User: The target is a bacterial cupin domain-containing protein.

Target sequence: MSNIEYLRIFADEEGCSHFETKTVDLATRSYAPPAPSLNASVMESADNSVFLELPIGWFGDWHPTPVRQWLVLMTGTCEFEVGDGEKAIRKAGDIIMLDDLTGNGHQAKVLGDEPVRITAIHFS

Starting minibinder: MSERLRNLLDSYEMNMIFFRAVRRRYRRFRRRYRAAKRDGEVSGKRVRDMRRQARGLKRRARAFQREARKLRRQIKAAQ

Modelled complex:
């Protein structure tokens, strides 16, 4: 496979947030010899990683992201809403780039009876 | 050191990381806003939108700072 799909949440020039489906390209690289080559994206320097757990019933009212970050969903189901009124449901295996650095941001809520566990990777 | 104090210190550090990131972003955006305000070719609407966004960033940075100050008081009380 030559790419990984993800959901980007970003703010437009007026501060309204939107969804955008984007991809990360993968190319064959010798990543860890003597292990065989694998498919990898370009490298990007990161500041921090952190694990998050959003409890059952958790609701994050409108907020922008404090930093540009990957969210890698590990468990559970989360609904995101953006400033234009669109909603998206994401679950284990889904990847989100939080990039709504200005404006009112997004909402997020945990659906169902499972907590949402996330690996987050922060960028400057 | 107690688990409670350790958790408070970790929370304080996280808040300070976010405060510094948002404040840096505010400073960059404020420079852009001030430049646009001086540029007679940038529309009044765009300048007003930039001002609103700069004020939003400033409020968010202050919120992280207030939380850090609250945590600092709790850290002092837990010593």
């Amino acid at each position: 496979m030559s790419n990984i799909e993800y959901l980007r949440i970003f703010a437009d020039e007026e501060g309204c947030s939107h969804f955008e489906t984007k991809t990360v390209d993968l190319a064959t690289r010798s990543y860890a010899p003597p292990a065989p080559s694998l498919n990898a994206s370009v490298m990007e320097s990161a500041d921090n990683s952190v694990f998050l757990e959003l409890p059952i019933g958790w609701f994050g009212d409108w907020h922008p992201t404090p930093v540009r970050q990957w969210l890698v969903l590990m468990t559970g189901t989360c609904e995101f809403e953006v400033g234009d009124g669109e909603k998206a449901i994401r679950k284990a295996g889904d990847i989100i780039m939080l990039d709504d650095l200005t404006g009112n941001g997004h909402q997020a809520k945990v659906l169902g009876d499972e907590p949402v566990r996330i690996t987050a990777i922060h960028f400057s | 050191m107690s688990e409670r104090l350790r958790n408070l210190l970790d929370s304080y550090e996280m808040n300070m990381i976010f405060f510094r990131a948002v404040r840096r972003r505010y400073r960059r955006f404020r420079r852009r806003y001030r430049a646009a305000k001086r540029d007679g070719e940038v529309s009044g609407k765009r300048v007003r939108d930039m001002r609103r966004q700069a004020r939003g960033l400033k409020r968010r940075a202050r919120a992280f700072q207030r939380e850090a100050r609250k945590l600092r008081r709790q850290i002092k009380a837990a010593q």

Advisor: All structures and changes in binding described here are predictions, not measurements.

User: What does swapping the binder's phenylalanine 29 to tyrosine do?

Advisor: It is predicted to stabilize the complex, so this candidate becomes the reference, the design that further swaps build on and are compared with. Phe29, in the first helix, has no lasting target contact, whereas Tyr29, longer by a hydroxyl, rests against the target's Thr102. That apparently outweighs losing the hydrogen bond from binder Gln53 to the same threonine.

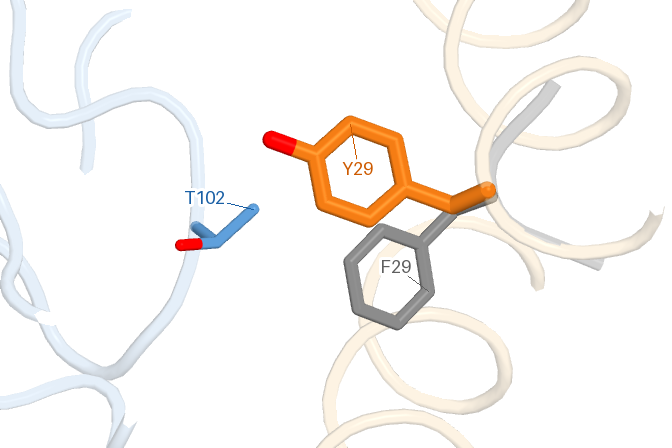
Phenylalanine 29 to tyrosine beside Thr102, with the old side chain gray, the new one orange and the target blue. Only one of the repeated predictions is pictured each time, with dashes for its possible hydrogen bonds; the text counts only contacts that most of the models share.

User: And arginine 60 to tyrosine, in the second helix?

Advisor: This too is predicted to stabilize the complex, and it is kept. Arg60 lies against target Pro64 and hydrogen-bonds to the backbone of Thr65 and Leu101. Tyr60 bonds instead to the Pro64 backbone and covers both Pro64 and Pro66. Aromatic rings pair well with prolines, which may explain the gain.

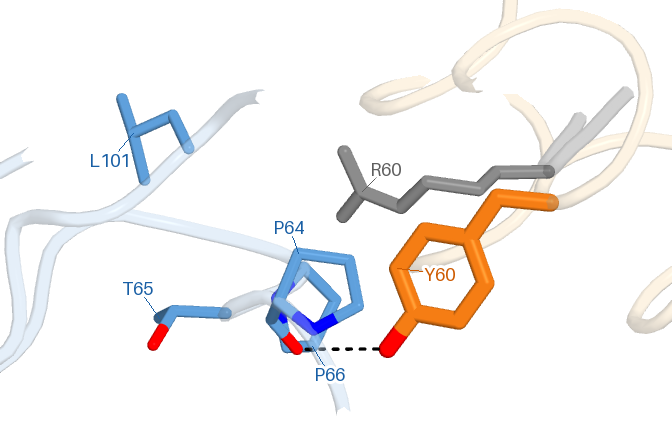
Arginine 60 to tyrosine, with target Pro64, Thr65, Pro66 and Leu101.

User: What about phenylalanine 18 to tyrosine?

Advisor: Predicted stability is about the same, and the reference stands. Either ring reaches from the first helix to the target's Pro66, Val67 and His122, and the hydroxyl adds no evident interaction.

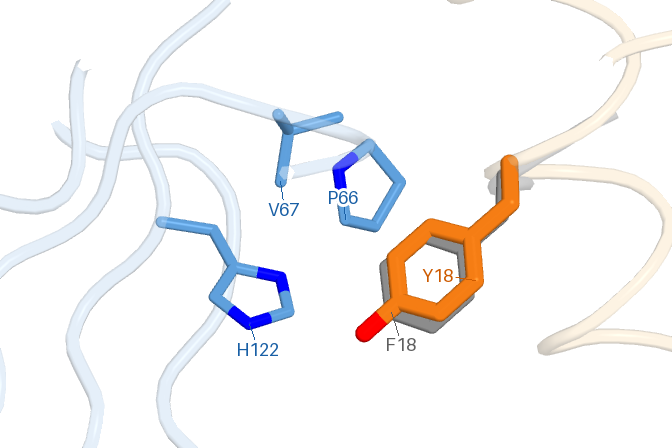
Phenylalanine 18 to tyrosine, with target Pro66, Val67 and His122.

User: Suppose a candidate combines phenylalanine 18 to isoleucine, alanine 21 to phenylalanine, arginine 25 to aspartate and tyrosine 29 to alanine.

Advisor: These swaps are predicted to destabilize the complex greatly and are dropped. Phe21 gains packing against target Asp47, Val67 and Ser124, but Ile18 misses His122 and Ala29 leaves Thr102. Asp25 only grazes the target, whereas Arg25 hydrogen-bonds to its Pro66 backbone and leans on Leu101. The losses probably outweigh the gain, though no single swap can be blamed.

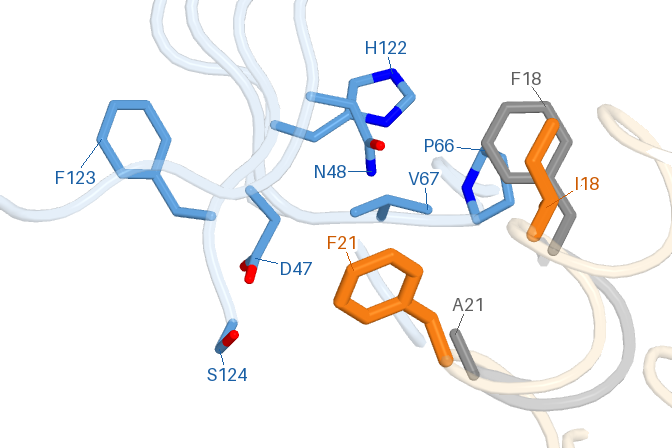
Alanine 21 to phenylalanine and phenylalanine 18 to isoleucine, with target residues including Asp47, Pro66, Val67, His122 and Ser124.

User: How about phenylalanine 18 to tyrosine together with aspartate 49 to asparagine?

Advisor: The pair is predicted to stabilize the complex, and both enter the reference. Tyr18 keeps the old ring's contacts. In the second helix, Asp49 puts a negative charge near the target's Glu14, while neutral Asn49 nestles against that glutamate and hydrogen-bonds to its backbone. Since Tyr18 alone changes little, trading repulsion for a hydrogen bond is the likely benefit.

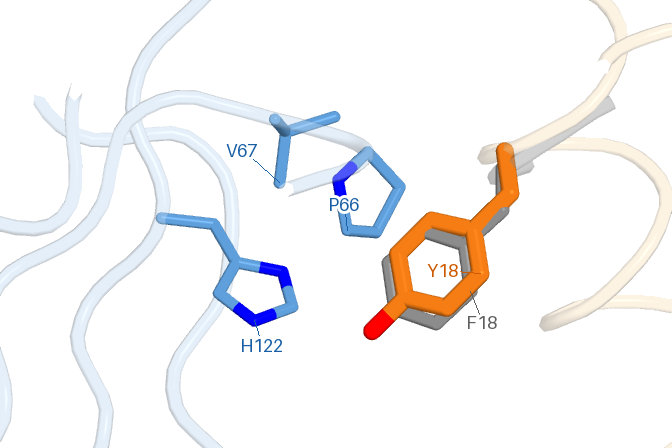
Phenylalanine 18 to tyrosine beside target Pro66, Val67 and His122.

User: What follows from isoleucine 17 to tyrosine, alanine 21 to methionine, arginine 25 to methionine and phenylalanine 64 to tyrosine?

Advisor: The prediction is a destabilized complex, so the reference stays. Tyr17 gains a hydrogen bond to target Asp47 and contact with His122, Met21 meets Val67, and Tyr64 stays on Pro66. Met25 still touches target Leu101, but its side chain cannot donate arginine's hydrogen bond to the Pro66 backbone. That loss is a plausible cause, though it is not isolated.

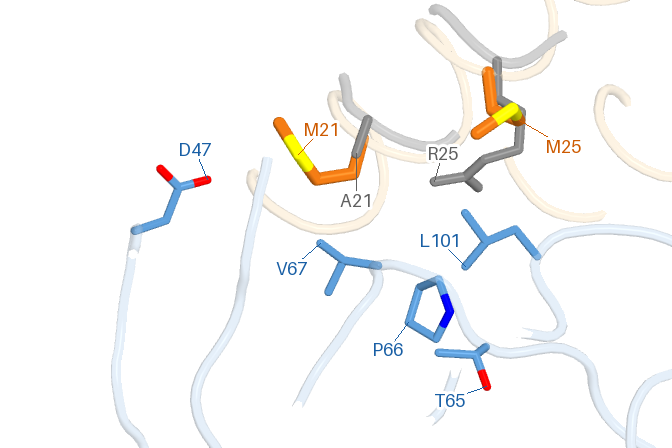
Arginine 25 to methionine and alanine 21 to methionine, with target Asp47, Thr65, Pro66, Val67 and Leu101.

User: And tyrosine 26 to histidine?

Advisor: No real change in stability is predicted, and the swap is not kept. Neither ring at this first-helix position engages the target steadily.

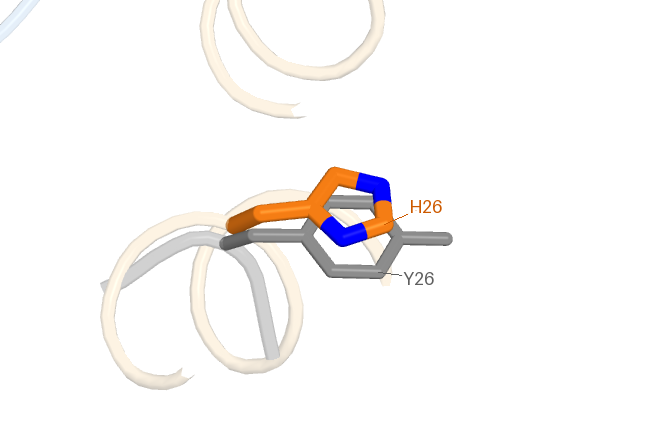
Tyrosine 26 to histidine, with no target residue near enough to draw.

User: What about tyrosine 18 to arginine, valine 22 to leucine, glutamine 53 to histidine and leucine 57 to proline?

Advisor: This candidate is predicted to destabilize the complex severely and is set aside. In the reference, Tyr18 and Val22 cover target Pro66, Leu57 touches Thr102, and Gln53 hydrogen-bonds to the Glu13 backbone and, once again, to Thr102. The altered binder cannot be placed reliably, so its contacts are unknown. Proline may disrupt the second helix, but any of these swaps could contribute.

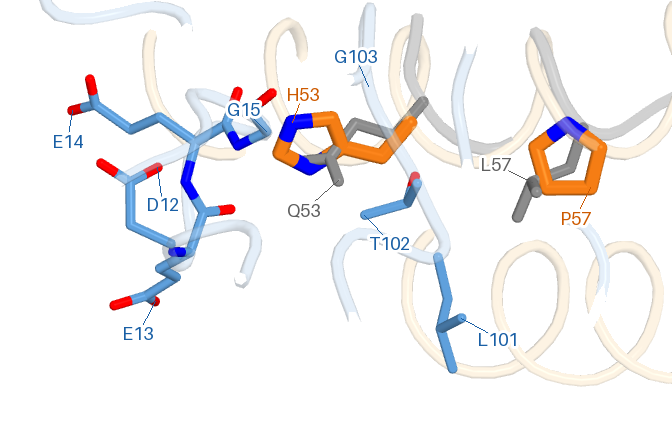
Glutamine 53 to histidine and leucine 57 to proline, overlaid on the earlier design's pose near target Glu13, Glu14, Leu101 and Thr102.

User: What does leucine 9 to lysine do?

Advisor: It leaves predicted stability essentially unchanged, so Leu9 stays. Neither side chain makes a persistent target contact from this part of the first helix.

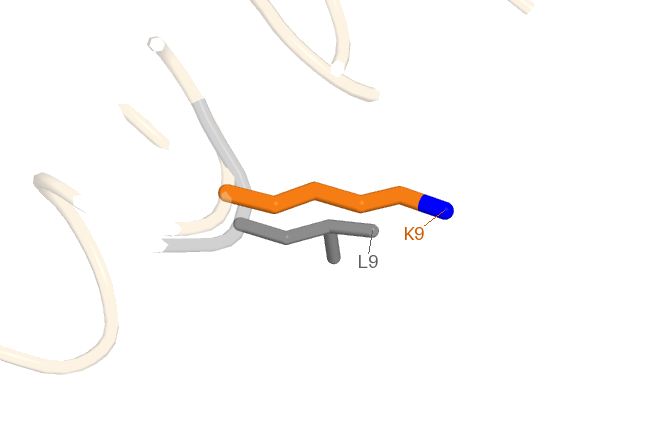
Leucine 9 to lysine, with no target residue within drawing range.

User: Consider alanine 21 to glutamate, arginine 25 to leucine, asparagine 49 to arginine and leucine 57 to aspartate.

Advisor: Strong destabilization is predicted, and none is kept. The swaps replace the side chains that bond to the target backbone at Pro66 and Glu14, and put a charge where leucine meets Thr102. Those changes could all be costly, but no dependable binding arrangement emerges to show which matters.

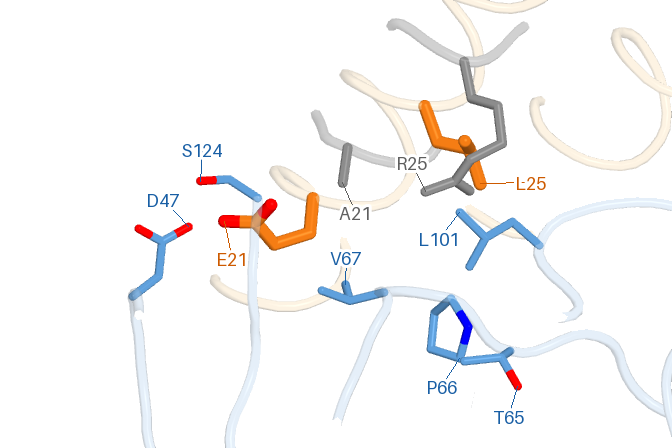
Arginine 25 to leucine and alanine 21 to glutamate, with target residues including Asp47, Pro66, Val67 and Leu101.

User: How about aspartate 10 to valine, arginine 28 to leucine, arginine 30 to histidine and arginine 34 to leucine?

Advisor: Together they are predicted to stabilize the complex, and all four join the reference. None of these first-helix positions holds a steady target contact before or after, so contacts do not explain the result. Thinning out the binder's crowded positive charges might favor its fold, but that is conjecture.

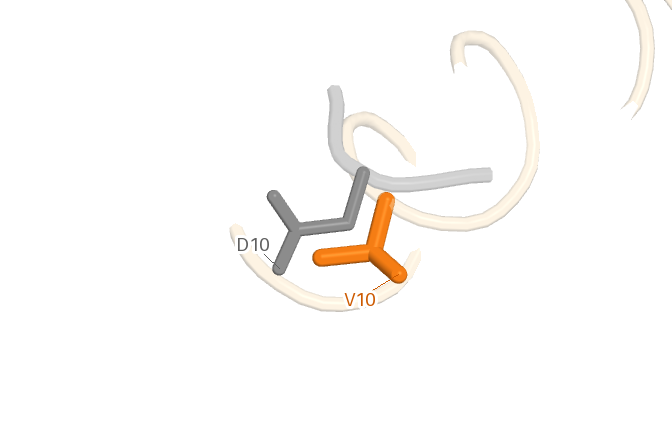
Aspartate 10 to valine, with no target residue close enough to show.

User: And glutamate 67 to lysine?

Advisor: The complex is predicted to be about as stable as before, and Glu67 remains. The charge reverses at a second-helix site where neither residue has a regular partner on the target.

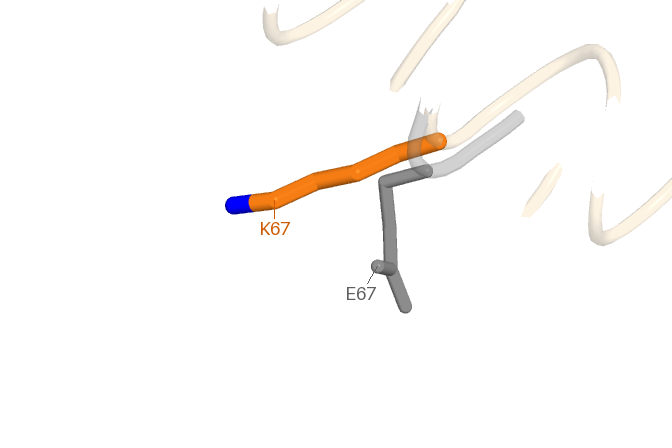
Glutamate 67 to lysine, with the target too distant to draw.

User: What happens with tyrosine 18 to threonine plus tyrosine 60 to phenylalanine?

Advisor: They are predicted to destabilize the complex sharply, so both tyrosines stay. Small Thr18 keeps target Pro66 but loses Val67 and His122. Phe60 lies along Pro64, Thr65 and Pro66, yet lacks the hydroxyl that bonds to the Pro64 backbone. Binder Asn49 also lets go of Glu14, and Gln53 loses its bond to Thr102, suggesting that the disturbance spreads across the interface.

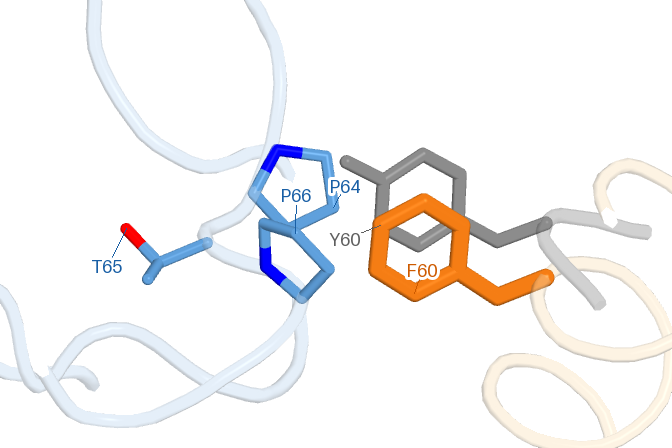
Tyrosine 60 to phenylalanine, with target Pro64, Thr65 and Pro66.

User: What about arginine 24 to threonine?

Advisor: Predicted stability hardly moves, and the reference is unchanged. Unlike its binder neighbor Arg25, Arg24 has no steady hold on the target, and threonine gains none.

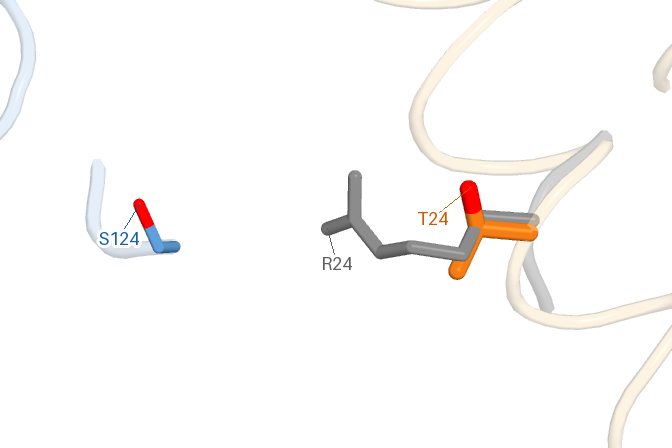
Arginine 24 to threonine, with target Ser124.

User: And tyrosine 60 to arginine?

Advisor: This reversal is predicted to destabilize the complex greatly, so Tyr60 stays. Arginine keeps the packing and backbone hydrogen bond at target Pro64 but loses Pro66, supporting the idea that a ring spanning both prolines matters. Elsewhere, binder Lys45 gains a salt bridge to Glu14 and Arg52 a bond to its backbone, while Asn49 and Gln53 lose their bonds to Glu14 and Thr102. The new contacts apparently do not compensate.

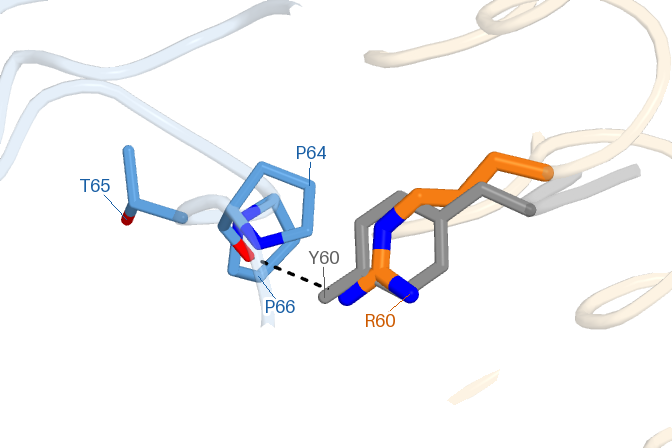
Tyrosine 60 to arginine, with target Pro64, Thr65 and Pro66.

User: Suppose the swaps are arginine 25 to tryptophan, tyrosine 29 to threonine, arginine 46 to serine and glutamine 53 to tyrosine.

Advisor: A large destabilization is predicted, and the candidate is dropped. In the reference, Arg25 engages target Pro66 and Leu101, Tyr29 meets Thr102, Arg46 lies against Glu13, and Gln53 links Glu13 and Thr102. Bulky rings may fit poorly in place of flexible hydrogen-bond donors, but the binder's placement is too uncertain to describe new contacts.

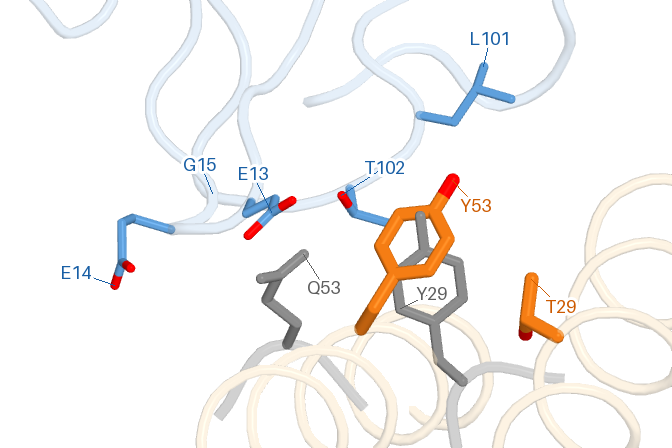
Glutamine 53 to tyrosine and tyrosine 29 to threonine, with target Glu13, Glu14, Gly15, Leu101 and Thr102.

User: What does valine 22 to alanine do?

Advisor: On its own, it is predicted to destabilize the complex severely, so Val22 stays. Valine reaches from the first helix to the target's Pro66, and alanine falls short. Removing two methyl groups probably leaves a gap in the nonpolar packing around that proline.

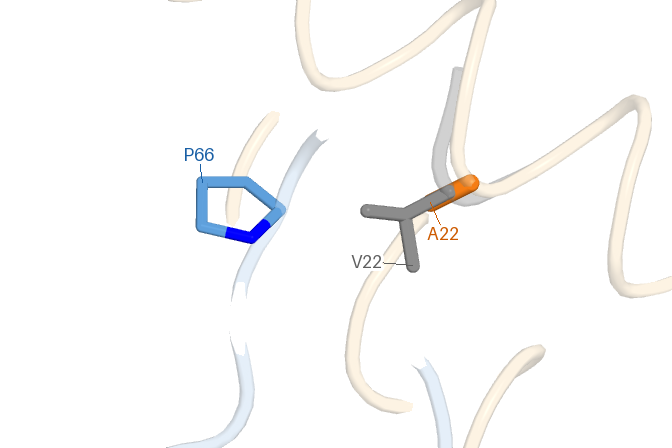
Valine 22 to alanine, with target Pro66.

User: And leucine 57 to serine?

Advisor: That is predicted to destabilize the complex, and it is not kept. Leucine presses against target Thr102, which the small, polar serine only brushes. Binder Asn49 loses Glu14 as Lys45 gains a salt bridge to it, and Gln53 touches Thr102 without its hydrogen bond. Leucine's bulk seems to help seat the second helix.

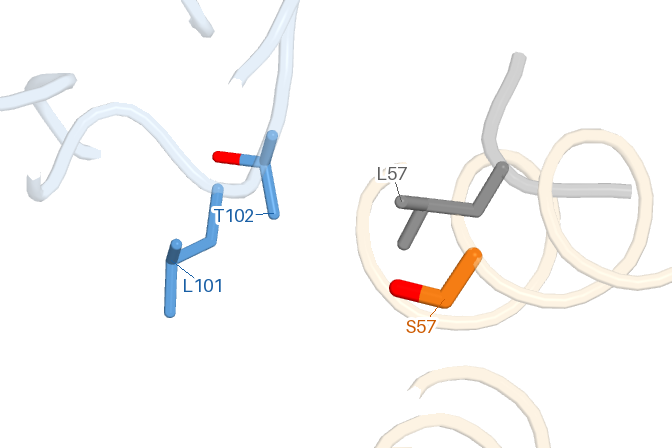
Leucine 57 to serine, with target Leu101 and Thr102.

User: How about arginine 25 to glutamine, arginine 46 to glutamate, leucine 57 to valine and tyrosine 60 to phenylalanine?

Advisor: The combination is predicted to destabilize the complex greatly, and the reference holds. The shorter Gln25 and Val57 merely skim the target, and Glu46 brings a like charge beside its Glu13. Gln25 and Phe60 lack the backbone bonds to target Pro66 and Pro64, while Asn49 loses Glu14 and Gln53 its bond to Thr102. Each swap's share is unclear.

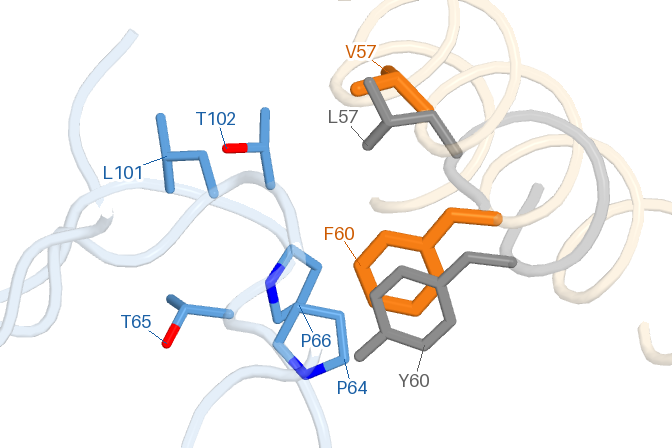
Tyrosine 60 to phenylalanine and leucine 57 to valine, with target Pro64, Thr65, Pro66, Leu101 and Thr102.

User: Which design comes out best overall?

Advisor: The current reference does, with a confidently modelled interface and a complex predicted to be far more stable than the starting one. It carries Val10, Tyr18, Leu28, Tyr29, His30, Leu34, Asn49 and Tyr60.

Its sequence: MSERLRNLLVSYEMNMIYFRAVRRRYRLYHRRYLAAKRDGEVSGKRVRNMRRQARGLKRYARAFQREARKLRRQIKAAQ

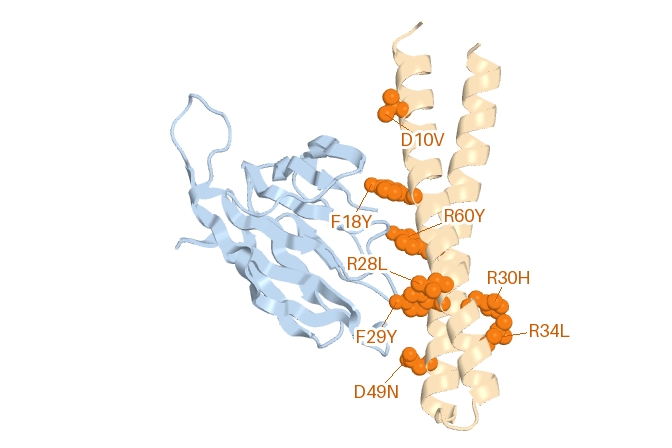
The whole final complex, with the target pale blue, the binder pale orange and side chains that differ from the start as orange spheres.

User: What does this target want from a binder?

Advisor: The predictions favor close packing around the target's Pro64 to Val67 loop. On the binder, that means phenylalanine or tyrosine at 18, valine rather than alanine at 22, and tyrosine at 60 to span both prolines and bond to the backbone, with Phe64 alongside. Arg25 adds a backbone bond at Pro66. Every candidate replacing it fares worse, though always with other swaps present.

Near target Thr102, they favor tyrosine at 29 and leucine at 57. Facing the acidic Glu13 and Glu14, they favor neutral amides at 49 and 53 that bond to the backbone, with Arg46 resting nearby.

They argue against shrinking the packing side chains, removing those hydrogen-bond donors, placing negative charge beside the glutamates and, more tentatively, putting proline within a helix. Positions without steady target contacts appear more tolerant, and changing several together can even improve predicted binding.